# Designing a nanobody against a GAF domain surface

Where oily side chains lie among acidic ones, a binder must cover the former without leaving the latter stripped of water and unpaired. That is the problem posed by this site on a GAF domain-containing protein from Bacteroidota. All structures and binding effects here come from computation rather than experiment.

Target: MEGEEDMVANMANISAIIKEMFGFHWVGFYLVKGNELVLGPFQGPVACTRIKFGKGVCGSSWERKETIIVDDIDKFPGHIVCSPLSKSEIVVPIVADGEVIAVLDIDSENYGEFDGEDRGFLEEISRIIVKRE

Starting nanobody: QVQLQESGGGLVQAGGSLRLSCAASGRTFSTLASGWFRQAPGKEREFVAAVRSSGSKTYNADSVKGRFTISRDNAKNTVSLQMNSLKPEDTAVYYCAAGPQPARSPIGYNYWGQGTQVTVSS

Predicted complex (target, then binder):
């Protein structure tokens, strides 16, 4: 990430690094474009291309401007199914100047994969992305 | 600065048990996650188990799930791997590692021991 100023390039490499380090089912970013989140750089199986504000875990993280941890995605109201193998999820908003510009979305095939230590680590990554832009 | 030294390796019959120990030096070990990796001749270093810095959560490779248990004692600056029901395919050099997160890939670890040989005879 050092020396690279382009946000999309950094997101692509961050997705690759996290995927390699932890082996999560899916790691990627959705970018805010108008009233939708549009699929950005990612690692893993084919995913939904667009998610509306407030919909699903990603849309809810965008709306609330906060990290959402879902231990069992079948219990999340309004969950959007993009992959049938996904069991748990964490979504971290990428906030610049008080506005969400993207979300970091990570899915696991295991229930309860993510907790507060994962949140802390991933929120630090989100701050690094913003500081370089 | 963290230095890691493994011990407890050796020769054991299939079905037997071994306990590996990893002694750490350095002030920051208690703030790091730790893990065990192994490498057989001609193979890449593979993940075995990892534990958070607090010890609150552990992770095991599918191939050793139910047979191996990682634990840590931050007061003694040690990480241990209890290996039960050993199989010939568990034969490898076992490495202790430490890093900021309990990664399943070697790329996530900054500090490595020199390794200890485990040989499981049939």
């Amino acid at each position: 990430m050092e020396g690279e100023e382009d946000m999309v390039a950094n997101m692509a490499n961050i997705s690759a690094i996290i995927k390699e380090m932890f082996g999560f089912h899916w790691v990627g970013f959705y970018l805010v474009k108008g009233n939708e989140l549009v699929l950005g750089p990612f690692q893993g199986p084919v995913a939904c291309t667009r998610i509306k504000f407030g919909k699903g875990v990603c849309g809810s993280s965008w709306e609330r401007k906060e990290t959402i941890i879902v231990d069992d995605i079948d219990k999340f109201p309004g969950h959007i199914v993009c992959s049938p193998l996904s069991k748990s999820e964490i979504v971290v908003p990428i906030v610049a100047d008080g506005e969400v510009i993207a979300v970091l979305d990570i899915d696991s095939e295991n229930y309860g994969e993510f907790d507060g230590e994962d949140r802390g680590f991933l929120e630090e990554i989100s701050r690094i992305i913003v500081k370089r832009e | 600065q963290v230095q890691l030294q493994e011990s407890g390796g050796g020769l054991v019959q299939a079905g037997g048990s071994l306990r590996l120990s990893c002694a750490a030096s350095g002030r920051t070990f208690s703030t790091l996650a730790s893990g065990w990796f192994r490498q057989a001749p001609g193979k890449e270093r593979e993940f075995v188990a990892a534990v958070r810095s607090s010890g609150s959560k552990t992770y095991n490779a599918d191939s050793v799930k139910g047979r191996f248990t990682i634990s840590r004692d931050n007061a003694k600056n040690t990480v241990s791997l209890q290996m039960n029901s050993l199989k010939p395919e568990d034969t490898a050099v076992y490495y202790c590692a430490a890093g900021p997160q309990p990664a399943r890939s070697p790329i996530g670890y900054n500090y490595w021991g020199q390794g200890t040989q485990v040989t499981v005879s049939s």

Numbering runs sequentially along each chain rather than by an antibody scheme. Every change is made in the binder, on the best design so far, called the template. Target residues are marked as such.

## The CDR3 loop

What follows from Q to I at position 101 and I to G at position 107?

Result: Binding is predicted to weaken. Neither the starting design nor this variant has a reliable placement on the target, so contacts cannot explain the loss.

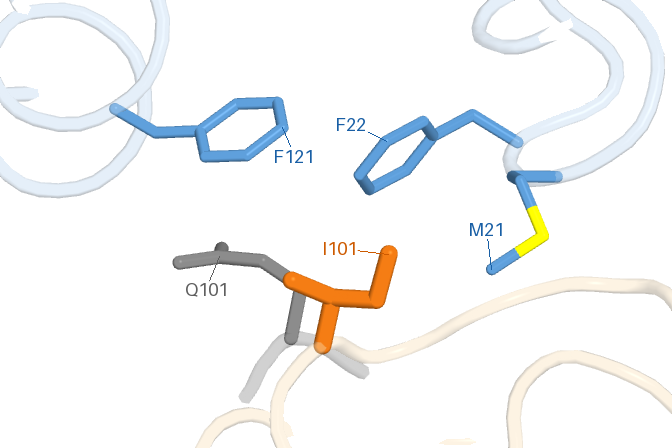
Q to I at position 101 near target M21, F22 and F121, with the old side chain gray, the new one orange and target residues blue. The close-ups each come from a single predicted structure, whose polar contacts are dashed; the description keeps to bonds found in a majority of the models.

What about P to A at position 102 and R to I at position 104?

Result: A predicted gain makes this the template. A defined binding mode emerges: A102 grazes target F22, while I104 rests against that ring and hydrogen-bonds to target M21, backbone to backbone. Removing proline may let the loop settle, though neither change is tested alone.

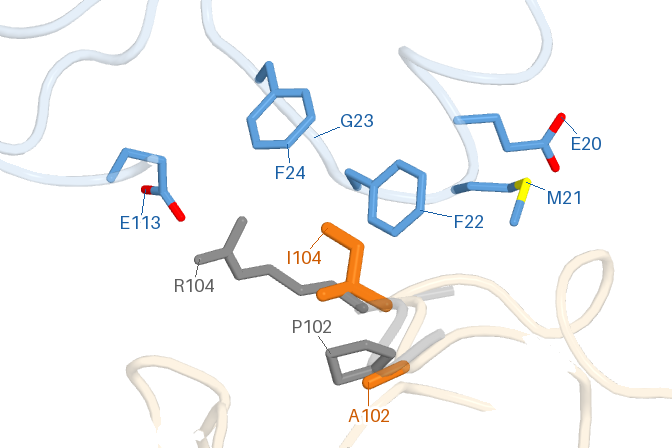
The changes at 102 and 104 near target E20, M21 and F22.

How does binding respond to A to W at position 102, I to Y at position 104 and I to K at position 107?

Result: The predicted loss is large, and the placement becomes uncertain. Aromatic rings may crowd target F22, and lysine may be a poor substitute for I107, which lies against target E20 and M21.

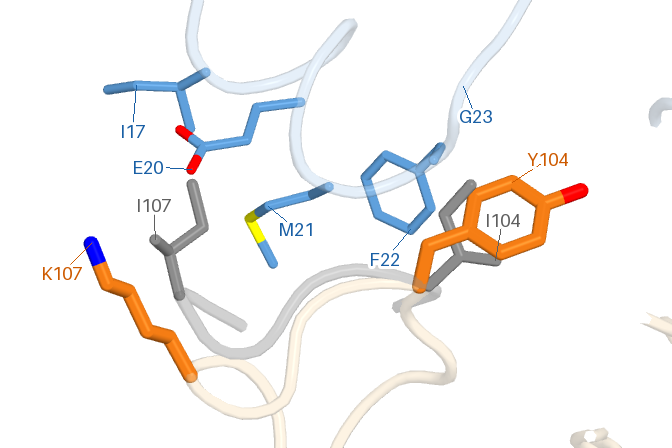
The changes at 104 and 107 near target I17, E20, M21 and F22.

## CDR2 and CDR3 at the acidic residues

What comes of R to K at position 52, I to R at position 104 and N to I at position 110?

Result: Predicted binding is essentially unchanged, and the template stays. K52 keeps arginine's salt bridges to target D115 and D118 but loses the one to E117. R104 retains the contacts with target M21 and F22 and pairs with target E113, whose salt bridge to binder K57 disappears. Position 110 makes no lasting contact either way. Isoleucine thus appears dispensable at 104.

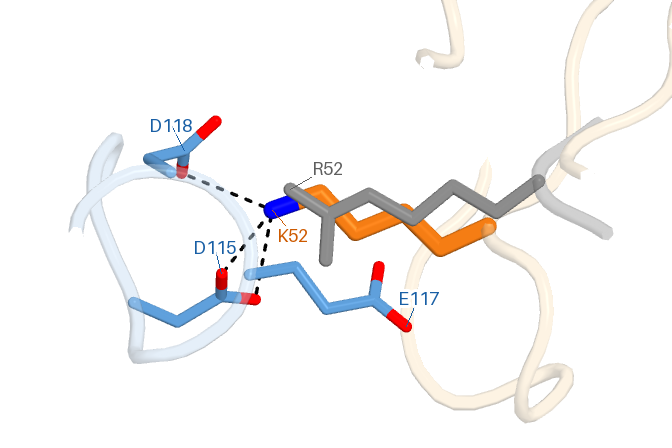
R to K at position 52 near target D115, E117 and D118.

What happens with K to N at position 57, A to I at position 103 and S to A at position 105?

Result: Binding is predicted to weaken sharply. No reliable placement remains. In the template, K57 pairs with target E113, A103 rests on target M21 and S105 on target E20. Lost charge, added bulk or the missing hydroxyl could each contribute.

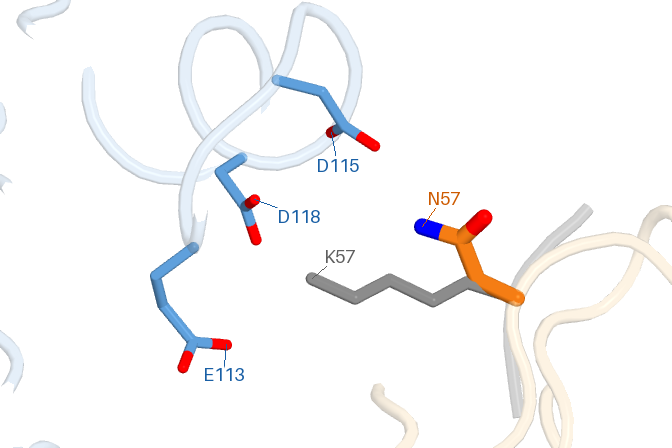
K to N at position 57, overlaid on the template's pose, near target E113, D115 and D118.

What about Y to E at position 59 and S to R at position 105?

Result: This is a large predicted loss, with no dependable pose. Y59 lightly touches target E113, where glutamate could be repelled. Arginine complements target E20 in charge but may not fit serine's space.

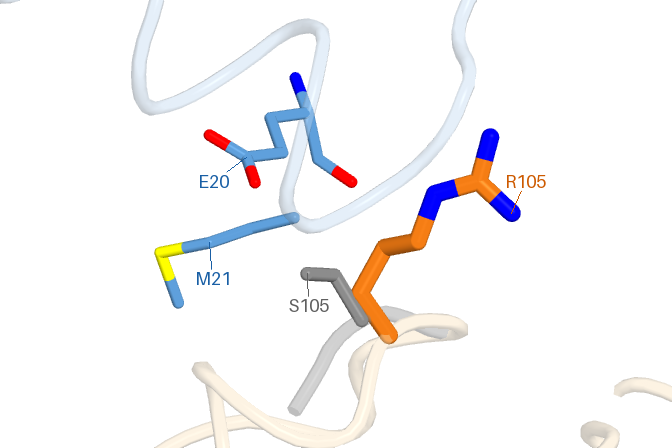
S to R at position 105 near target E20 and M21.

What follows from S to D at position 54, I to V at position 104 and S to L at position 105?

Result: Predicted binding falls steeply. The pose is no longer defined. S54 hydrogen-bonds to target E117, which would probably repel aspartate. Valine offers target F22 less surface, and leucine puts an oily group beside target E20.

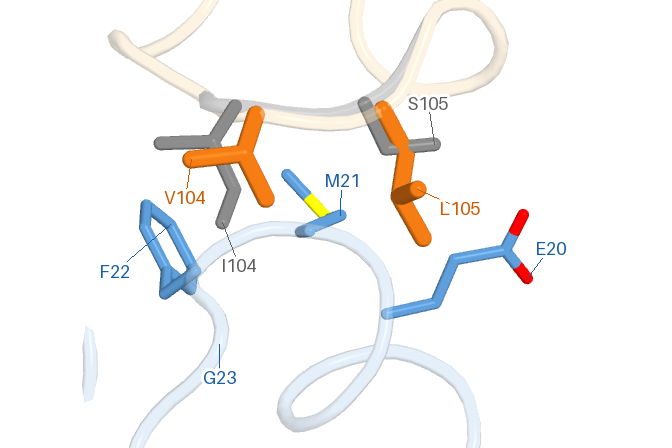
The changes at 104 and 105, overlaid on the template's pose, near target E20, M21 and F22.

How do S to A at position 54 and G to P at position 108 fare?

Result: They are predicted to weaken binding greatly, leaving the placement unclear. Alanine lacks a hydroxyl for target E117. Proline may distort the loop where G108 brushes target M21.

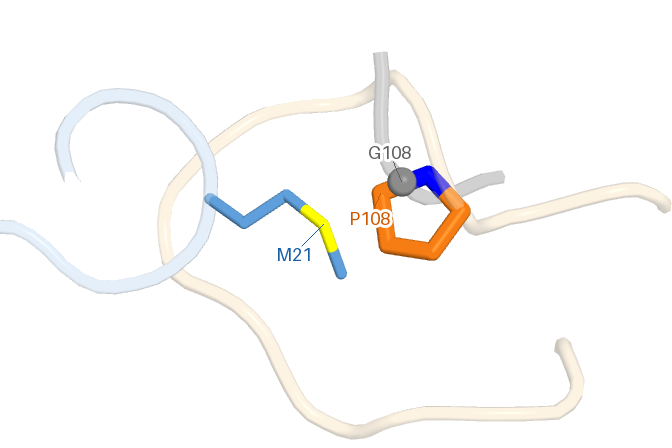
G to P at position 108 near target M21.

What comes of S to N at position 54 and I to P at position 107?

Result: A large predicted loss follows, without a trustworthy pose. Asparagine can donate hydrogen bonds but may be too long to meet target E117 as serine does. Proline may disrupt the fit of position 107 against target E20 and M21.

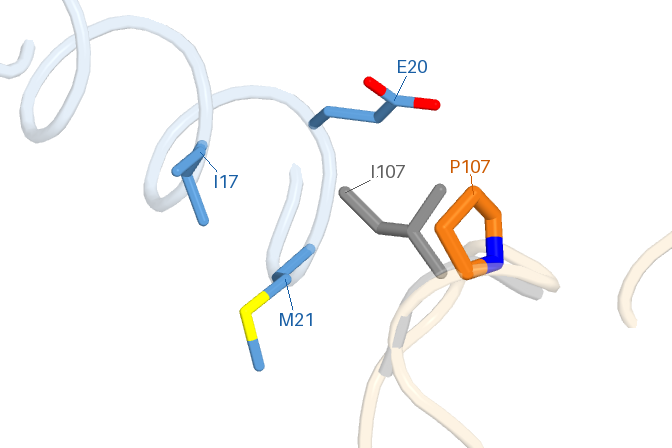
I to P at position 107, overlaid on the template's pose, near target I17, E20 and M21.

What happens with S to G at position 56 and S to K at position 105?

Result: Binding is predicted to be much weaker, and the placement is unresolved. Glycine removes the hydroxyl with which S56 can bond to target E117. Lysine's positive charge beside target E20 does not rescue the variant.

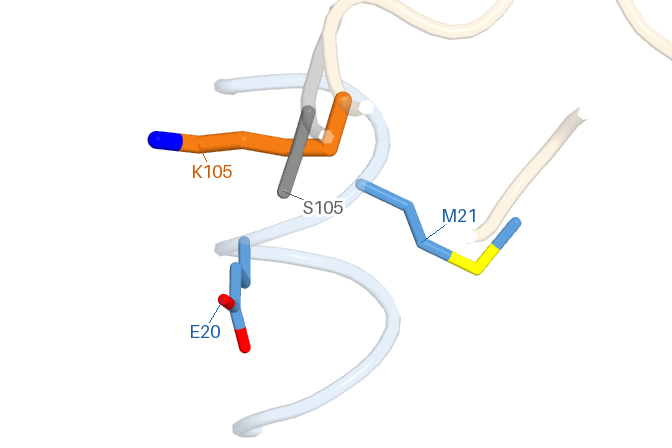
S to K at position 105 near target E20 and M21.

## The helix bearing target F121 and its surroundings

What about S to A at position 53, P to R at position 100 and Q to M at position 101?

Result: Binding is predicted to strengthen greatly, and this becomes the template. P100 has no lasting contact, whereas R100 lies against target F121 and forms a salt bridge with target E124. M101 keeps glutamine's contacts with target F22 and F121 and adds E117 and D118; its flexible, nonpolar chain plausibly suits the two rings. Position 53 stays out of contact, and binder K57 loses its salt bridge. The changes share the credit.

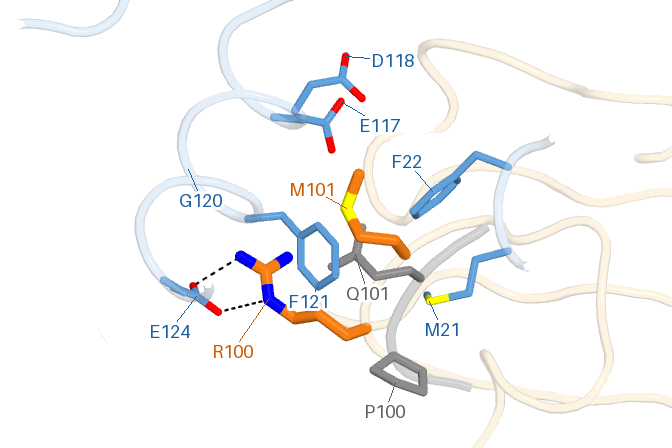
The changes at 100 and 101 near target F22, E117, D118, F121 and E124.

What follows from L to Y at position 32, A to G at position 33 and R to K at position 52?

Result: The variant brings a predicted gain and is carried forward. The two CDR1 positions make no steady contact before or after. K52 gives up the salt bridge to target E117, keeps those to D115 and D118, and now packs against D115. New hydrogen bonds join the binder's A53 backbone to target E117 and binder Y59 to target E113, while binder S105 loses one to target E20. Since K52 also appears in a neutral variant, CDR1 may help indirectly.

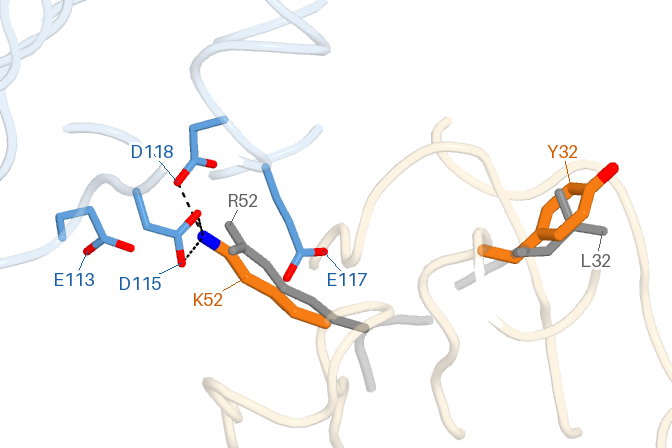
The changes at 32 and 52 with target E113, D115, E117 and D118.

## The target loop and its flanking helices

How does binding respond to K to L at position 57, R to Y at position 100 and I to T at position 107?

Result: The predicted loss is severe, and no clear pose survives. Leucine cannot reproduce K57's hydrogen bonds to the backbone of target G112 and E113. Tyrosine cannot form a salt bridge with target E124, and threonine offers target M21 less nonpolar surface.

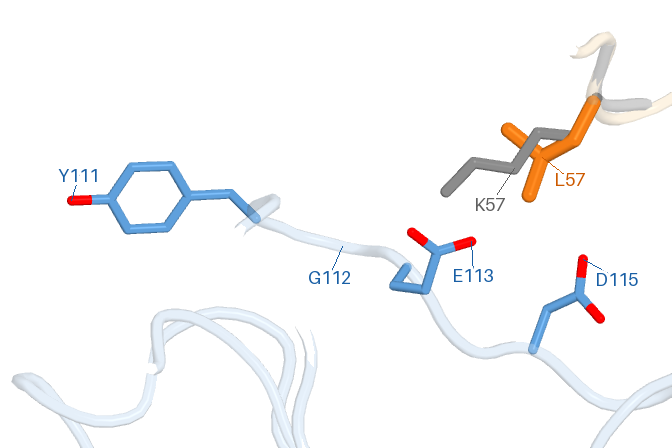
K to L at position 57, overlaid on the template's pose, near target G112, E113 and D115.

What comes of K to R at position 52, S to L at position 54 and S to T at position 105?

Result: Binding is predicted to weaken markedly. R52 preserves both salt bridges, but L54 merely grazes target E117 where serine forms a hydrogen bond, and T105 only skims target E20 and M21. Binder A53 and Y59 lose their hydrogen bonds, though S56 gains one. Earlier templates tolerate R52, so the serine replacements are likelier causes.

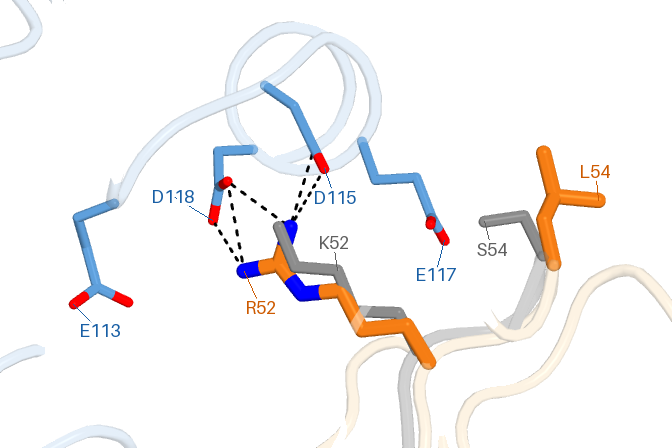
The changes at 52 and 54 near target D115, E117 and D118.

What happens with K to T at position 57, M to S at position 101 and S to Q at position 105?

Result: Predicted binding drops substantially. T57 loses lysine's hold on the target backbone. S101 still meets target F22 but no longer reaches E117, D118 or F121. Q105 stays against target E20, while binder S54 loses its hydrogen bond. The shorter side chains probably leave gaps.

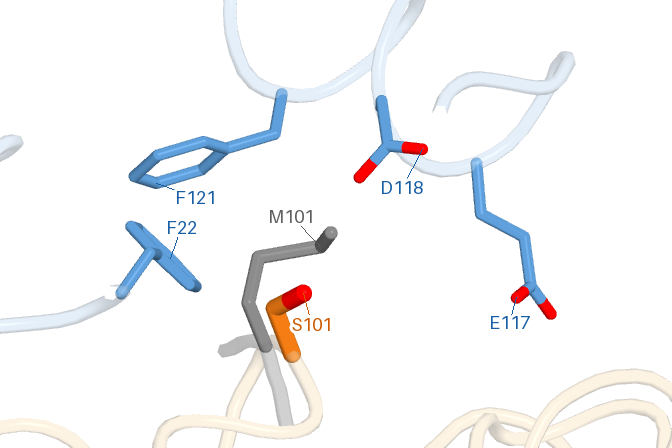
M to S at position 101 near target F22, E117, D118 and F121.

What about R to I at position 100, M to Y at position 101 and G to Y at position 108?

Result: This is a large predicted loss. I100 loses the salt bridge to target E124 and only brushes F121. Y101 keeps most of methionine's packing and adds hydrogen bonds to target E117 and D118. Y108 expands glycine's light contact to cover target I17, E20 and M21. However, binder A53 and Y59 lose their hydrogen bonds, and S105 leaves target E20. The new contacts apparently fail to repay these losses.

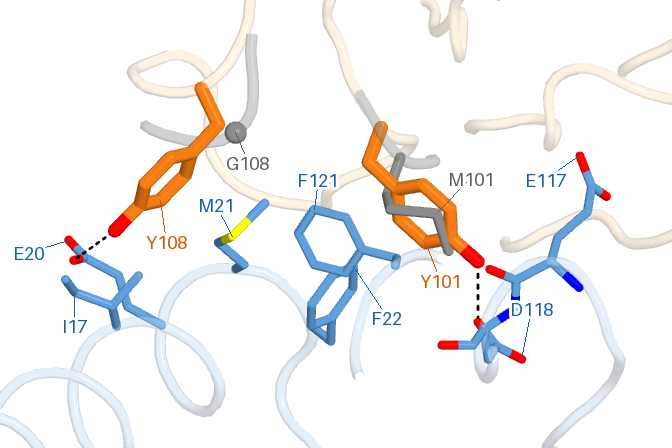
The changes at 101 and 108 near target I17, E20, M21, F22, D118 and F121.

## What this target wants

The best design carries Y32, G33, K52, A53, R100, M101, A102 and I104. Its modelled interface is confident, and it is predicted to bind far more strongly than the start.

Final nanobody: QVQLQESGGGLVQAGGSLRLSCAASGRTFSTYGSGWFRQAPGKEREFVAAVKASGSKTYNADSVKGRFTISRDNAKNTVSLQMNSLKPEDTAVYYCAAGRMAAISPIGYNYWGQGTQVTVSS

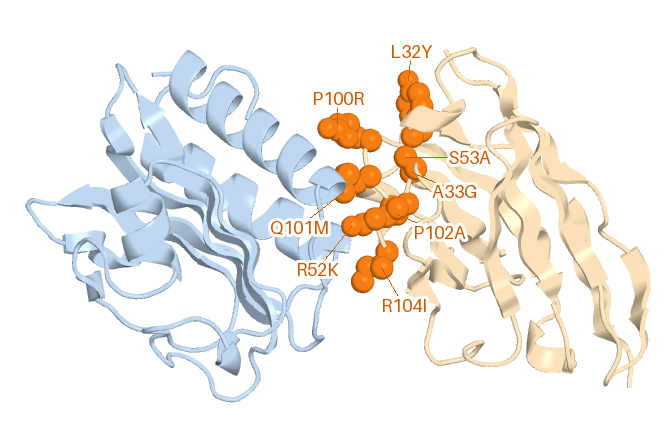
The final complex, with the target pale blue, the binder pale orange and side chains that differ from the start as orange spheres.

In CDR3, the predictions favor a long cation at 100 for target F121 and E124, and a flexible nonpolar chain at 101 for target F22 and F121. They favor small residues at 102, 103, 105 and 108, and isoleucine at 107 against target M21. Position 104 supplies a backbone hydrogen bond and accepts isoleucine or arginine.

In CDR2, they favor a cation at 52 for target D115 and D118, serine at 54 for target E117, and lysine at 57 and tyrosine at 59 for the target's G112–E113 loop.

Because changes come in groups, individual blame remains uncertain. Still, the predictions argue against placing acids near the target's carboxylates, removing the charges at 57 or 100, introducing proline at 107 or 108, and replacing S54 or S105.